# Substitutions in a minibinder against ribosome-recycling factor

The target was bacterial ribosome-recycling factor.

Target sequence: MDPITSSTKAQMDKVIEVLKNDLSTVRAGKASPALVENLVVNAYGGTQRLKVIELAQIAATDPQTIVITPYDLSIIGEIHKAILESNTGLTPVIDGQLIRISIPPLSEERRGELVHLVNQKLEGGKIQVRQTRHEAMNDVKKQLNDKAITEDDNVRLEKEIQRLTDETILQIETMGKQKEQELMVI

Starting minibinder sequence: QSLEGLSPEERKRVKEERLERNERLGRRAYRELREKLARARSGEEQERIVEEYLRQILEIRAQ

Folding the sequences together gives this model.
């Protein structure tokens, strides 16, 4: 692979990586142990710091409910406090010997807002891919004008840069469709 | 133990049995953790006790 096309692919792959991480910040409104499992609980009067998953069984009993069953009832208050103070916006309720968290379903309005946000992020990524293509095409043109490559090299390189662009745009569109499907699941 | 080939009803039963087993073993491991920490005389000993507990919890969940 020529240095120009190798550099172009690396830059486009980085756009994909950044976009993937950015889309991961858009959360679906579905109950999952992942929402609470890594929250830190101050156990033993604050002498030990353990994660919720290390102190309790966590289950999503349905798409809107997380149930936390402590291994020891004596720590249920500490677990409840850790979740309440976590800035997650979750509202844990002690229900006998367990903690229950209700995850409200996404309203149609909120779902629309998240889809719009996803589309903004996707368009930002596509703009960056097109800018990368533009810079790569300018580099090829300069090398041709400097006679560092032949006319046949120029045609081949422009074709490969366009192929990389099309592939990357398709990846972005696929990522967007997958994320929108996650948001449509109630 | 594989869940393939099981009916939906059988899969539910197996999952419930695993949850009950894991809860029982977790409670036992945690009780042991409490007892050992109550007798621990140094921060280094406490860290070793907690590390062993965490290893036990991972083993329980892997089954």
């Amino acid at each position: 692979m020529d240095p120009i096309t190798s550099s172009t692919k690396a830059q486009m792959d980085k756009v994909i990586e950044v976009l993937k991480n950015d889309l991961s910040t858009v959360r679906a409104g579905k109950a999952s142990p992942a929402l609470v499992e890594n929250l830190v609980v101050n156990a033993y009067g604050g002498t030990q710091r353990l994660k919720v998953i290390e102190l309790a069984q966590i289950a999503a009993t349905d798409p809107q409910t997380i149930v936390i069953t402590p291994y020891d009832l004596s720590i249920i208050g500490e677990i409840h406090k850790a979740i309440l103070e976590s800035n997650t916006g979750l509202t844990p309720v002690i229900d006998g010997q367990l903690i229950r968290i209700s995850i409200p379903p996404l309203s149609e309005e909120r779902r629309g807002e998240l889809v719009h946000l996803v589309n903004q992020k996707l368009e930002g990524g596509k703009i960056q891919v097109r800018q990368t293509r533009h810079e790569a095409m300018n580099d090829v043109k300069k090398q041709l004008n400097d006679k560092a490559i032949t006319e046949d090299d120029n045609v081949r390189l422009e074709k490969e840069i366009q192929r990389l662009t099309d592939e990357t745009i398709l990846q972005i569109e696929t990522m967007g469709k997958q994320k929108e499907q996650e948001l449509m699941v109630i | 133990q594989s869940l393939e080939g099981l009916s939906p009803e059988e899969r539910k039963r197996v999952k419930e049995e695993r949850l009950e087993r894991n809860e029982r073993l977790g409670r036992r491991a945690y009780r042991e953790l409490r007892e050992k920490l109550a007798r621990a005389r140094s921060g280094e000993e406490q860290e070793r006790i907690v590390e062993e507990y965490l290893r036990q919890i991972l083993e329980i969940r892997a089954q």

All structures and effects on binding described here were computed, and none was tested by experiment.

## Round 1: L33I+Y53F

L33I+Y53F was predicted to destabilize the complex relative to the starting sequence, which remained the working design. Binder Leu33, in helix 1, had rested against target Tyr44, while binder Tyr53, in helix 2, had hydrogen-bonded to the backbone of target Glu54. The variant could not be placed reliably on the target. Phenylalanine lacks tyrosine's hydroxyl, and isoleucine branches closer to the backbone than leucine, so either substitution could have been responsible.

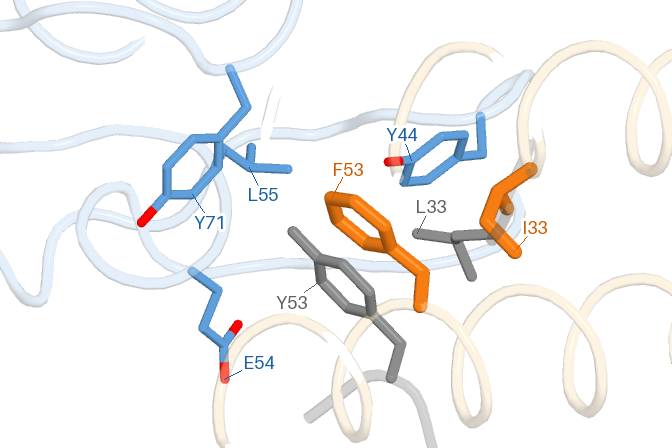
L33I+Y53F near target Tyr44, Glu54, Leu55 and Tyr71, with old side chains in gray, new ones in orange and target residues in blue. Here and below, any dashes link polar atoms that lie close in one sampled model; the text follows the consensus of the predictions, so the two can differ.

## Round 2: R27A

R27A left predicted stability about the same and was not retained. In binder helix 1, Ala27 still touched target Tyr71, as Arg27 had, suggesting that this contact needed neither a long side chain nor a charge. The hydrogen bond from binder Tyr30 to target Tyr44 disappeared without evident cost.

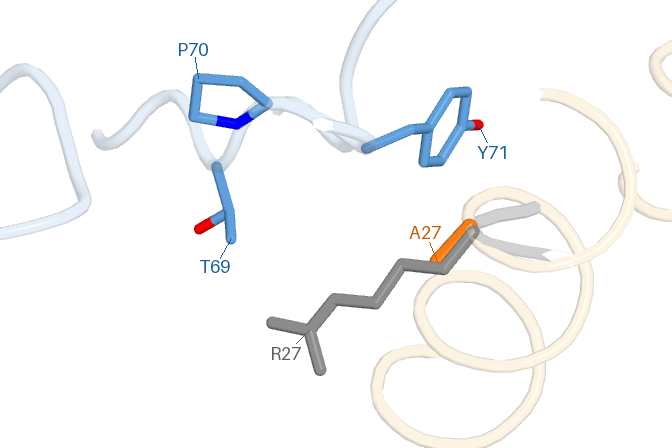
R27A beside target Thr69, Pro70 and Tyr71.

## Round 3: R34T+V50Q

The pair R34T+V50Q was predicted to destabilize the complex and was set aside. Binder Arg34 had lain against target Tyr44 and formed a salt bridge with target Asp72, while binder Val50 had only grazed target Gln48 and Leu50. No dependable binding arrangement emerged for the variant. Losing arginine's reach and charge may have mattered, as may putting a polar glutamine near a leucine, but the two effects were not separated.

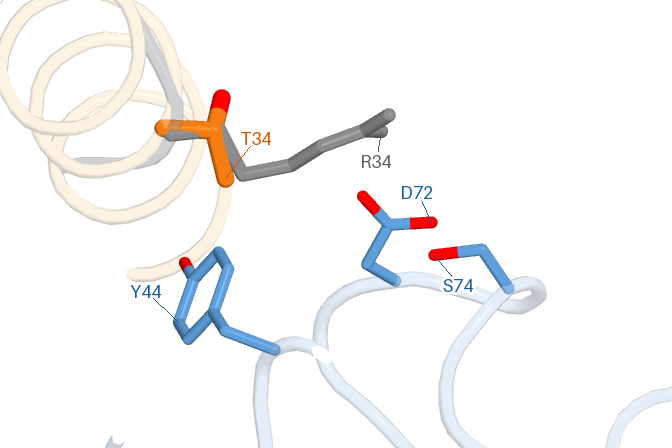
R34T near target Tyr44, Asp72 and Ser74, with the variant superimposed on the earlier design's pose.

## Round 4: L19K+I57F

Destabilization was also predicted for L19K+I57F, so the working design stayed as it was. Binder Leu19 had met target Gln57 through both packing and a backbone hydrogen bond, and binder Ile57 had leaned on target Tyr71. The variant's position on the target was uncertain. An added charge at binder position 19 or crowding by a ring at position 57 could each account for the result.

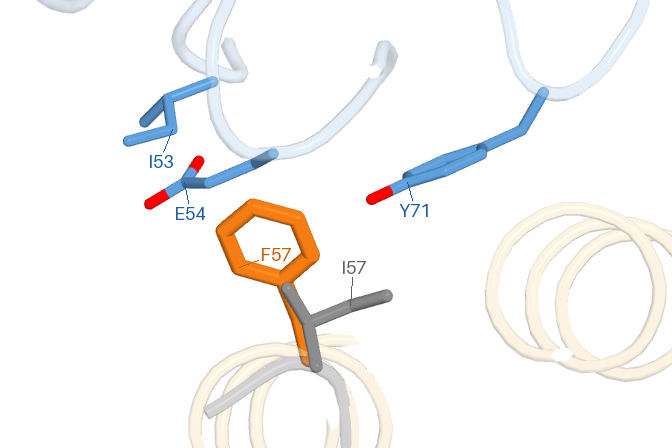
I57F near target Ile53, Glu54 and Tyr71, with the variant overlaid on the earlier design's pose.

## Round 5: L33F

L33F was predicted to stabilize the complex greatly, and this variant became the working design. Whereas binder Leu33 had contacted Tyr44 in a target loop, Phe33 packed against Leu50 in a target strand. The larger ring probably reached a hydrophobic surface that leucine had covered poorly.

Other contacts shifted too. Binder Arg27 gained a hydrogen bond to the backbone of target Tyr71, and binder Tyr53 and Leu54 settled against target Glu54 and Ile53, respectively. Binder Leu19 no longer packed against target Gln57, nor binder Tyr30 against target Asp72 and Ile75. Some of the benefit may therefore have come from this wider adjustment.

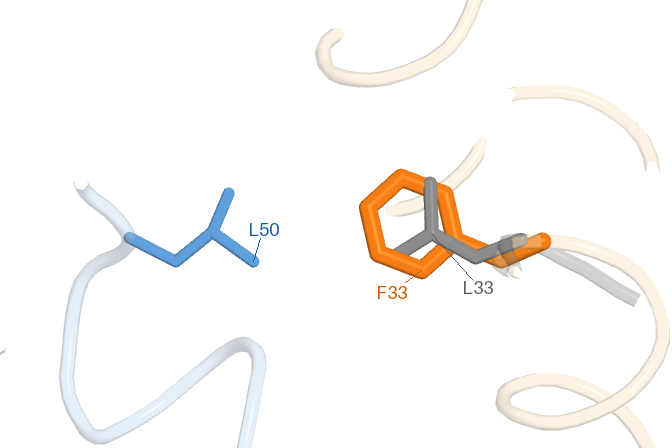
L33F beside target Leu50, with the old binder superimposed on the new pose.

## Round 6: Y30W

Y30W was predicted to destabilize the complex severely and was dropped. Binder Tyr30, in helix 1, had hydrogen-bonded to target Tyr44 while nestling against target Leu55 and Tyr71. With tryptophan there, the binder had no reliable placement. The bulkier indole may not have fitted among these three target residues. Loss of the hydrogen bond alone seemed a weaker explanation, since it had vanished harmlessly in round 2.

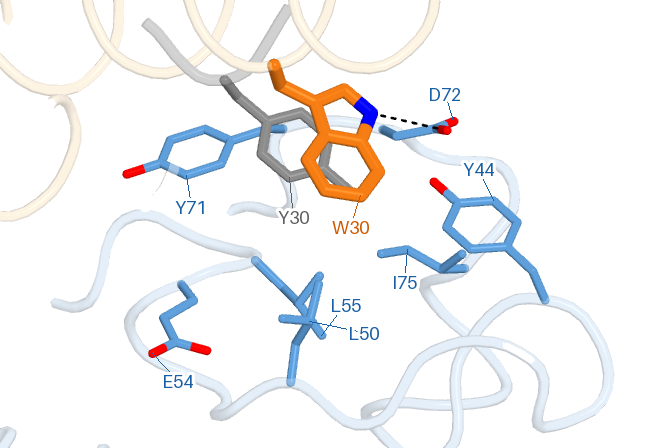
Y30W among target residues including Tyr44, Leu55, Tyr71 and Asp72.

## Round 7: E23M+L54Y

Together, E23M+L54Y were predicted to stabilize the complex strongly, and both joined L33F in the working design. Binder Glu23 had only skimmed target Gln57, Thr69 and Tyr71, whereas Met23 packed against all three. A flexible, uncharged side chain plausibly suited this neutral patch better than a carboxylate, which is costly to remove from water.

On helix 2, binder Tyr54 kept the contact that Leu54 had made with target Ile53 and extended to target Glu54. Binder Val50 also came to rest on target Leu50. Both substitutions added packing, and neither could be credited alone.

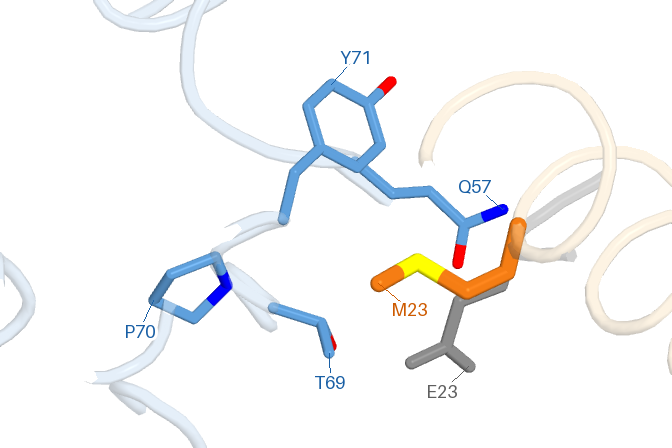
E23M beside target Gln57, Thr69, Pro70 and Tyr71.

## Round 8: L58F

A large destabilization was predicted for L58F, which was not kept. Binder Leu58 had been in marginal contact with target Ile53, and Phe58 found no consistent partner. Binder Tyr54 and Ile57 both lost their packing against target Ile53, and binder Val50 parted from target Leu50. New contacts from binder Tyr30 to target Asp72 and from binder Arg61 to target Ile53 apparently did not compensate. The ring may have disturbed how helix 2 sat on the target.

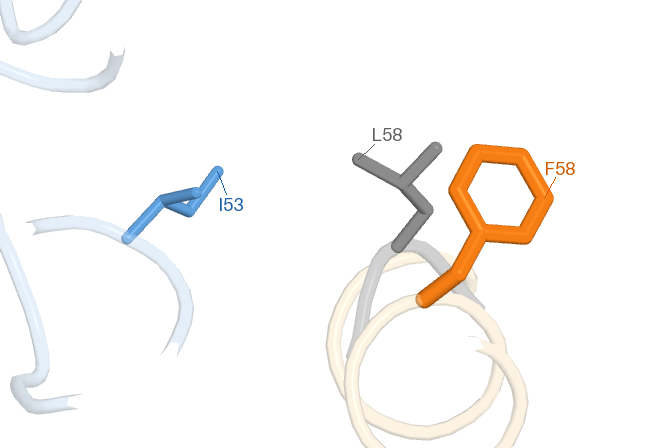
L58F near target Ile53.

## Round 9: G26D

G26D was predicted to destabilize the complex sharply, so glycine stayed. Binder Gly26, in helix 1, had just brushed target Tyr71, and the aspartate variant gave no trustworthy arrangement. Having no side chain probably let the helix approach the target ring, whereas aspartate would have brought bulk and charge into that space.

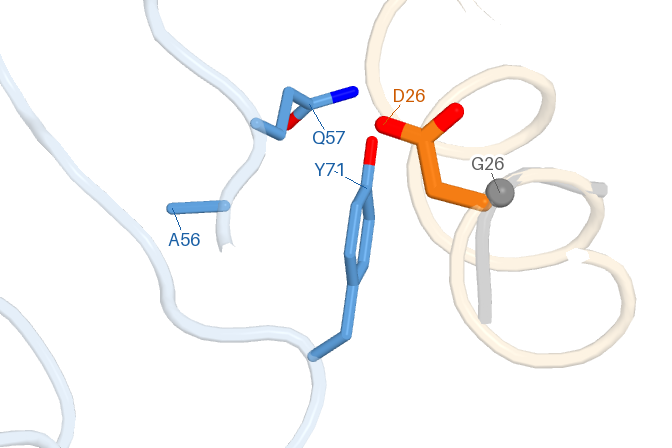
G26D near target Ala56, Gln57 and Tyr71, with the variant overlaid on the earlier design's pose.

## Round 10: L19Q+R34D

With L19Q+R34D, the complex was predicted to be much less stable, and neither substitution was carried forward. In the working design, binder Leu19 touched target Ala59 and made a backbone hydrogen bond with target Gln57, while binder Arg34 lay along target Tyr44. The variant's contacts could not be established. Glutamine may have suited the alanine poorly, or the short aspartate may have lost the tyrosine contact and been repelled by nearby target Asp72.

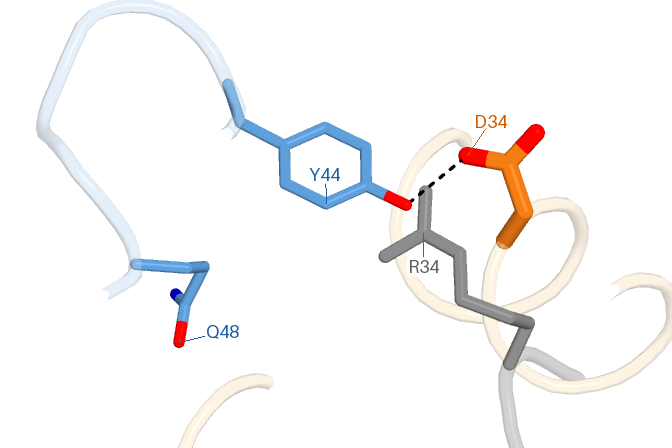
R34D near target Tyr44 and Gln48.

## Round 11: L19Y+Y54F

L19Y+Y54F was predicted to destabilize the complex greatly and was discarded. Binder Tyr19 preserved leucine's backbone hydrogen bond to target Gln57 and its contact with target Ala59, adding packing against that glutamine and a hydrogen bond to target Thr69. Binder Phe54 touched target Ile53 and Glu54, just as Tyr54 had. Binder Met23, Tyr30 and Arg61 each gained a contact as well. These contacts did not explain the outcome, and the loss could not be assigned to either substitution.

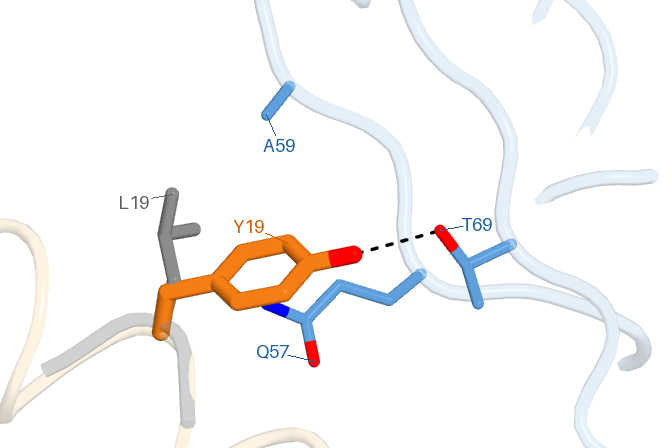
L19Y beside target Gln57, Ala59 and Thr69.

## Round 12: Y30R+F33D

The prediction for Y30R+F33D was a severe destabilization, and the working design was unchanged. Binder Tyr30 had linked target Tyr44, Leu55 and Tyr71, and binder Phe33 had covered target Leu50. No convincing bound arrangement remained once both rings were replaced. Charged side chains were probably a poor match for this largely hydrophobic surface, although their separate costs were unknown.

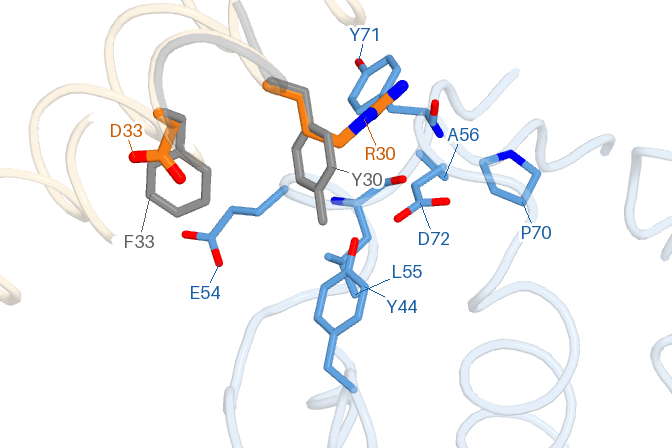
Y30R+F33D near target residues including Tyr44, Leu55 and Tyr71, with the variant superimposed on the earlier design's pose.

## Round 13: M23L

M23L made little difference to predicted stability, and methionine was retained. Binder Leu23 covered the same target residues as Met23, namely Gln57, Thr69 and Tyr71. Binder Arg27 gained a hydrogen bond to the backbone of target Pro70, while binder Val50 lost contact with target Leu50. The patch appeared to accept either of these similarly sized hydrophobic side chains.

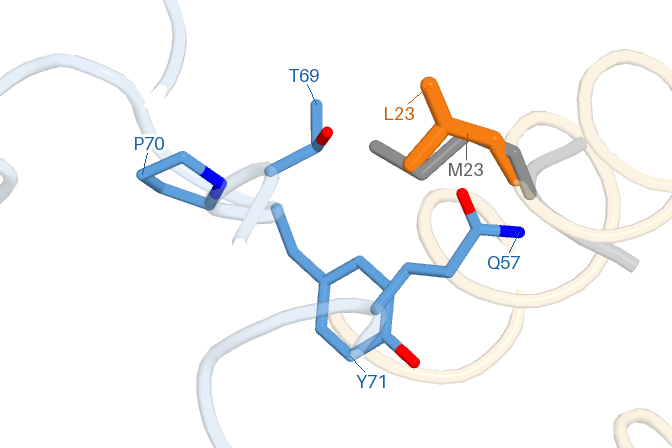
M23L beside target Gln57, Thr69, Pro70 and Tyr71.

## Round 14: V50H

V50H was predicted to be roughly neutral and was not adopted. In binder helix 2, His50 maintained valine's contact with target Leu50 and added both packing and a hydrogen bond with target Glu54. The new bond may have done little more than replace interactions with water.

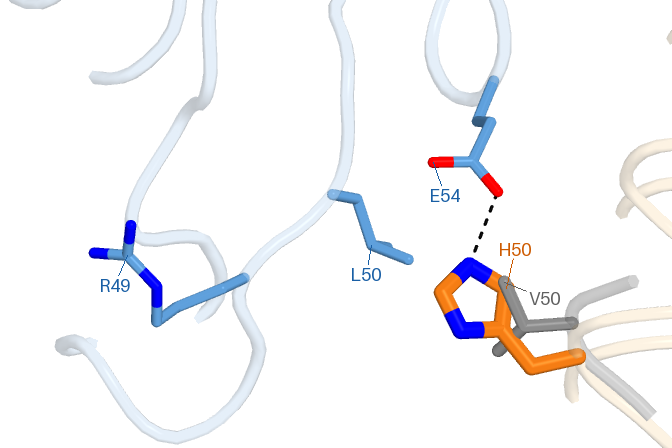
V50H beside target Arg49, Leu50 and Glu54.

## Round 15: R27V

Predicted stability was essentially unchanged by R27V, so arginine remained. Binder Val27 still touched target Tyr71 but lacked arginine's hydrogen bond to its backbone, and binder Tyr30 picked up a contact with target Asp72. As with alanine in round 2, a small nonpolar side chain seemed sufficient here.

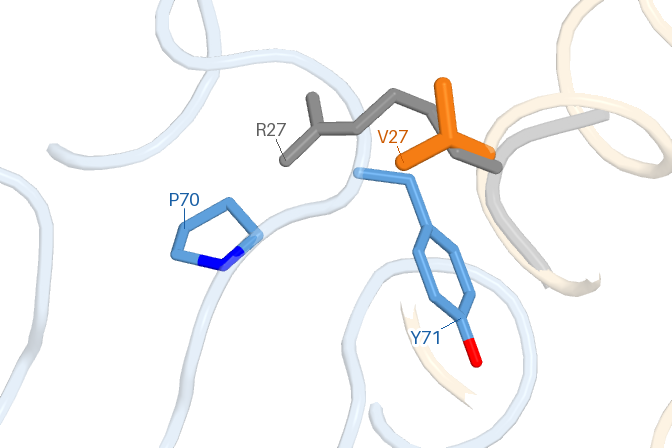
R27V beside target Pro70 and Tyr71.

## The design with E23M+L33F+L54Y

The best design overall carried E23M+L33F+L54Y. It was predicted to form a far more stable complex than the starting design, and its interface was modeled with confidence.

Final sequence: QSLEGLSPEERKRVKEERLERNMRLGRRAYREFREKLARARSGEEQERIVEEYYRQILEIRAQ

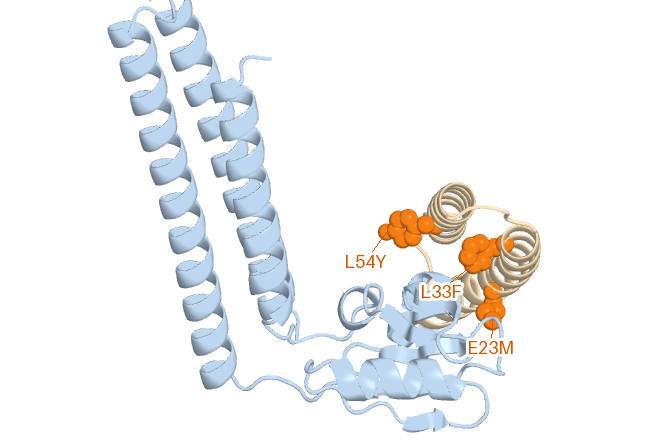
The whole final complex, with the target in pale blue, the binder in pale orange and side chains that differ from the start as orange spheres.

## What the predictions favored against this target

The predictions favored hydrophobic and aromatic coverage of target Leu50, Ile53, Leu55 and Tyr71. On binder helix 1, that meant phenylalanine at position 33, the only substitution shown to help by itself, tyrosine at 30, and methionine or leucine at 23. On helix 2, binder Tyr53, Tyr54 and Ile57 together engaged target Ile53, Glu54 and Tyr71, while binder Leu19 and Arg34 flanked the helix 1 contacts. Keeping these five residues was favored, although each was changed only in paired substitutions. Binder positions 27 and 50 were more permissive, accepting alanine or valine at the former and histidine at the latter.

The predictions argued against tryptophan at binder position 30, aspartate in place of Gly26, phenylalanine at 58, and charges at 30 and 33 together. Extra contacts or hydrogen bonds did not by themselves signal a more stable modeled complex.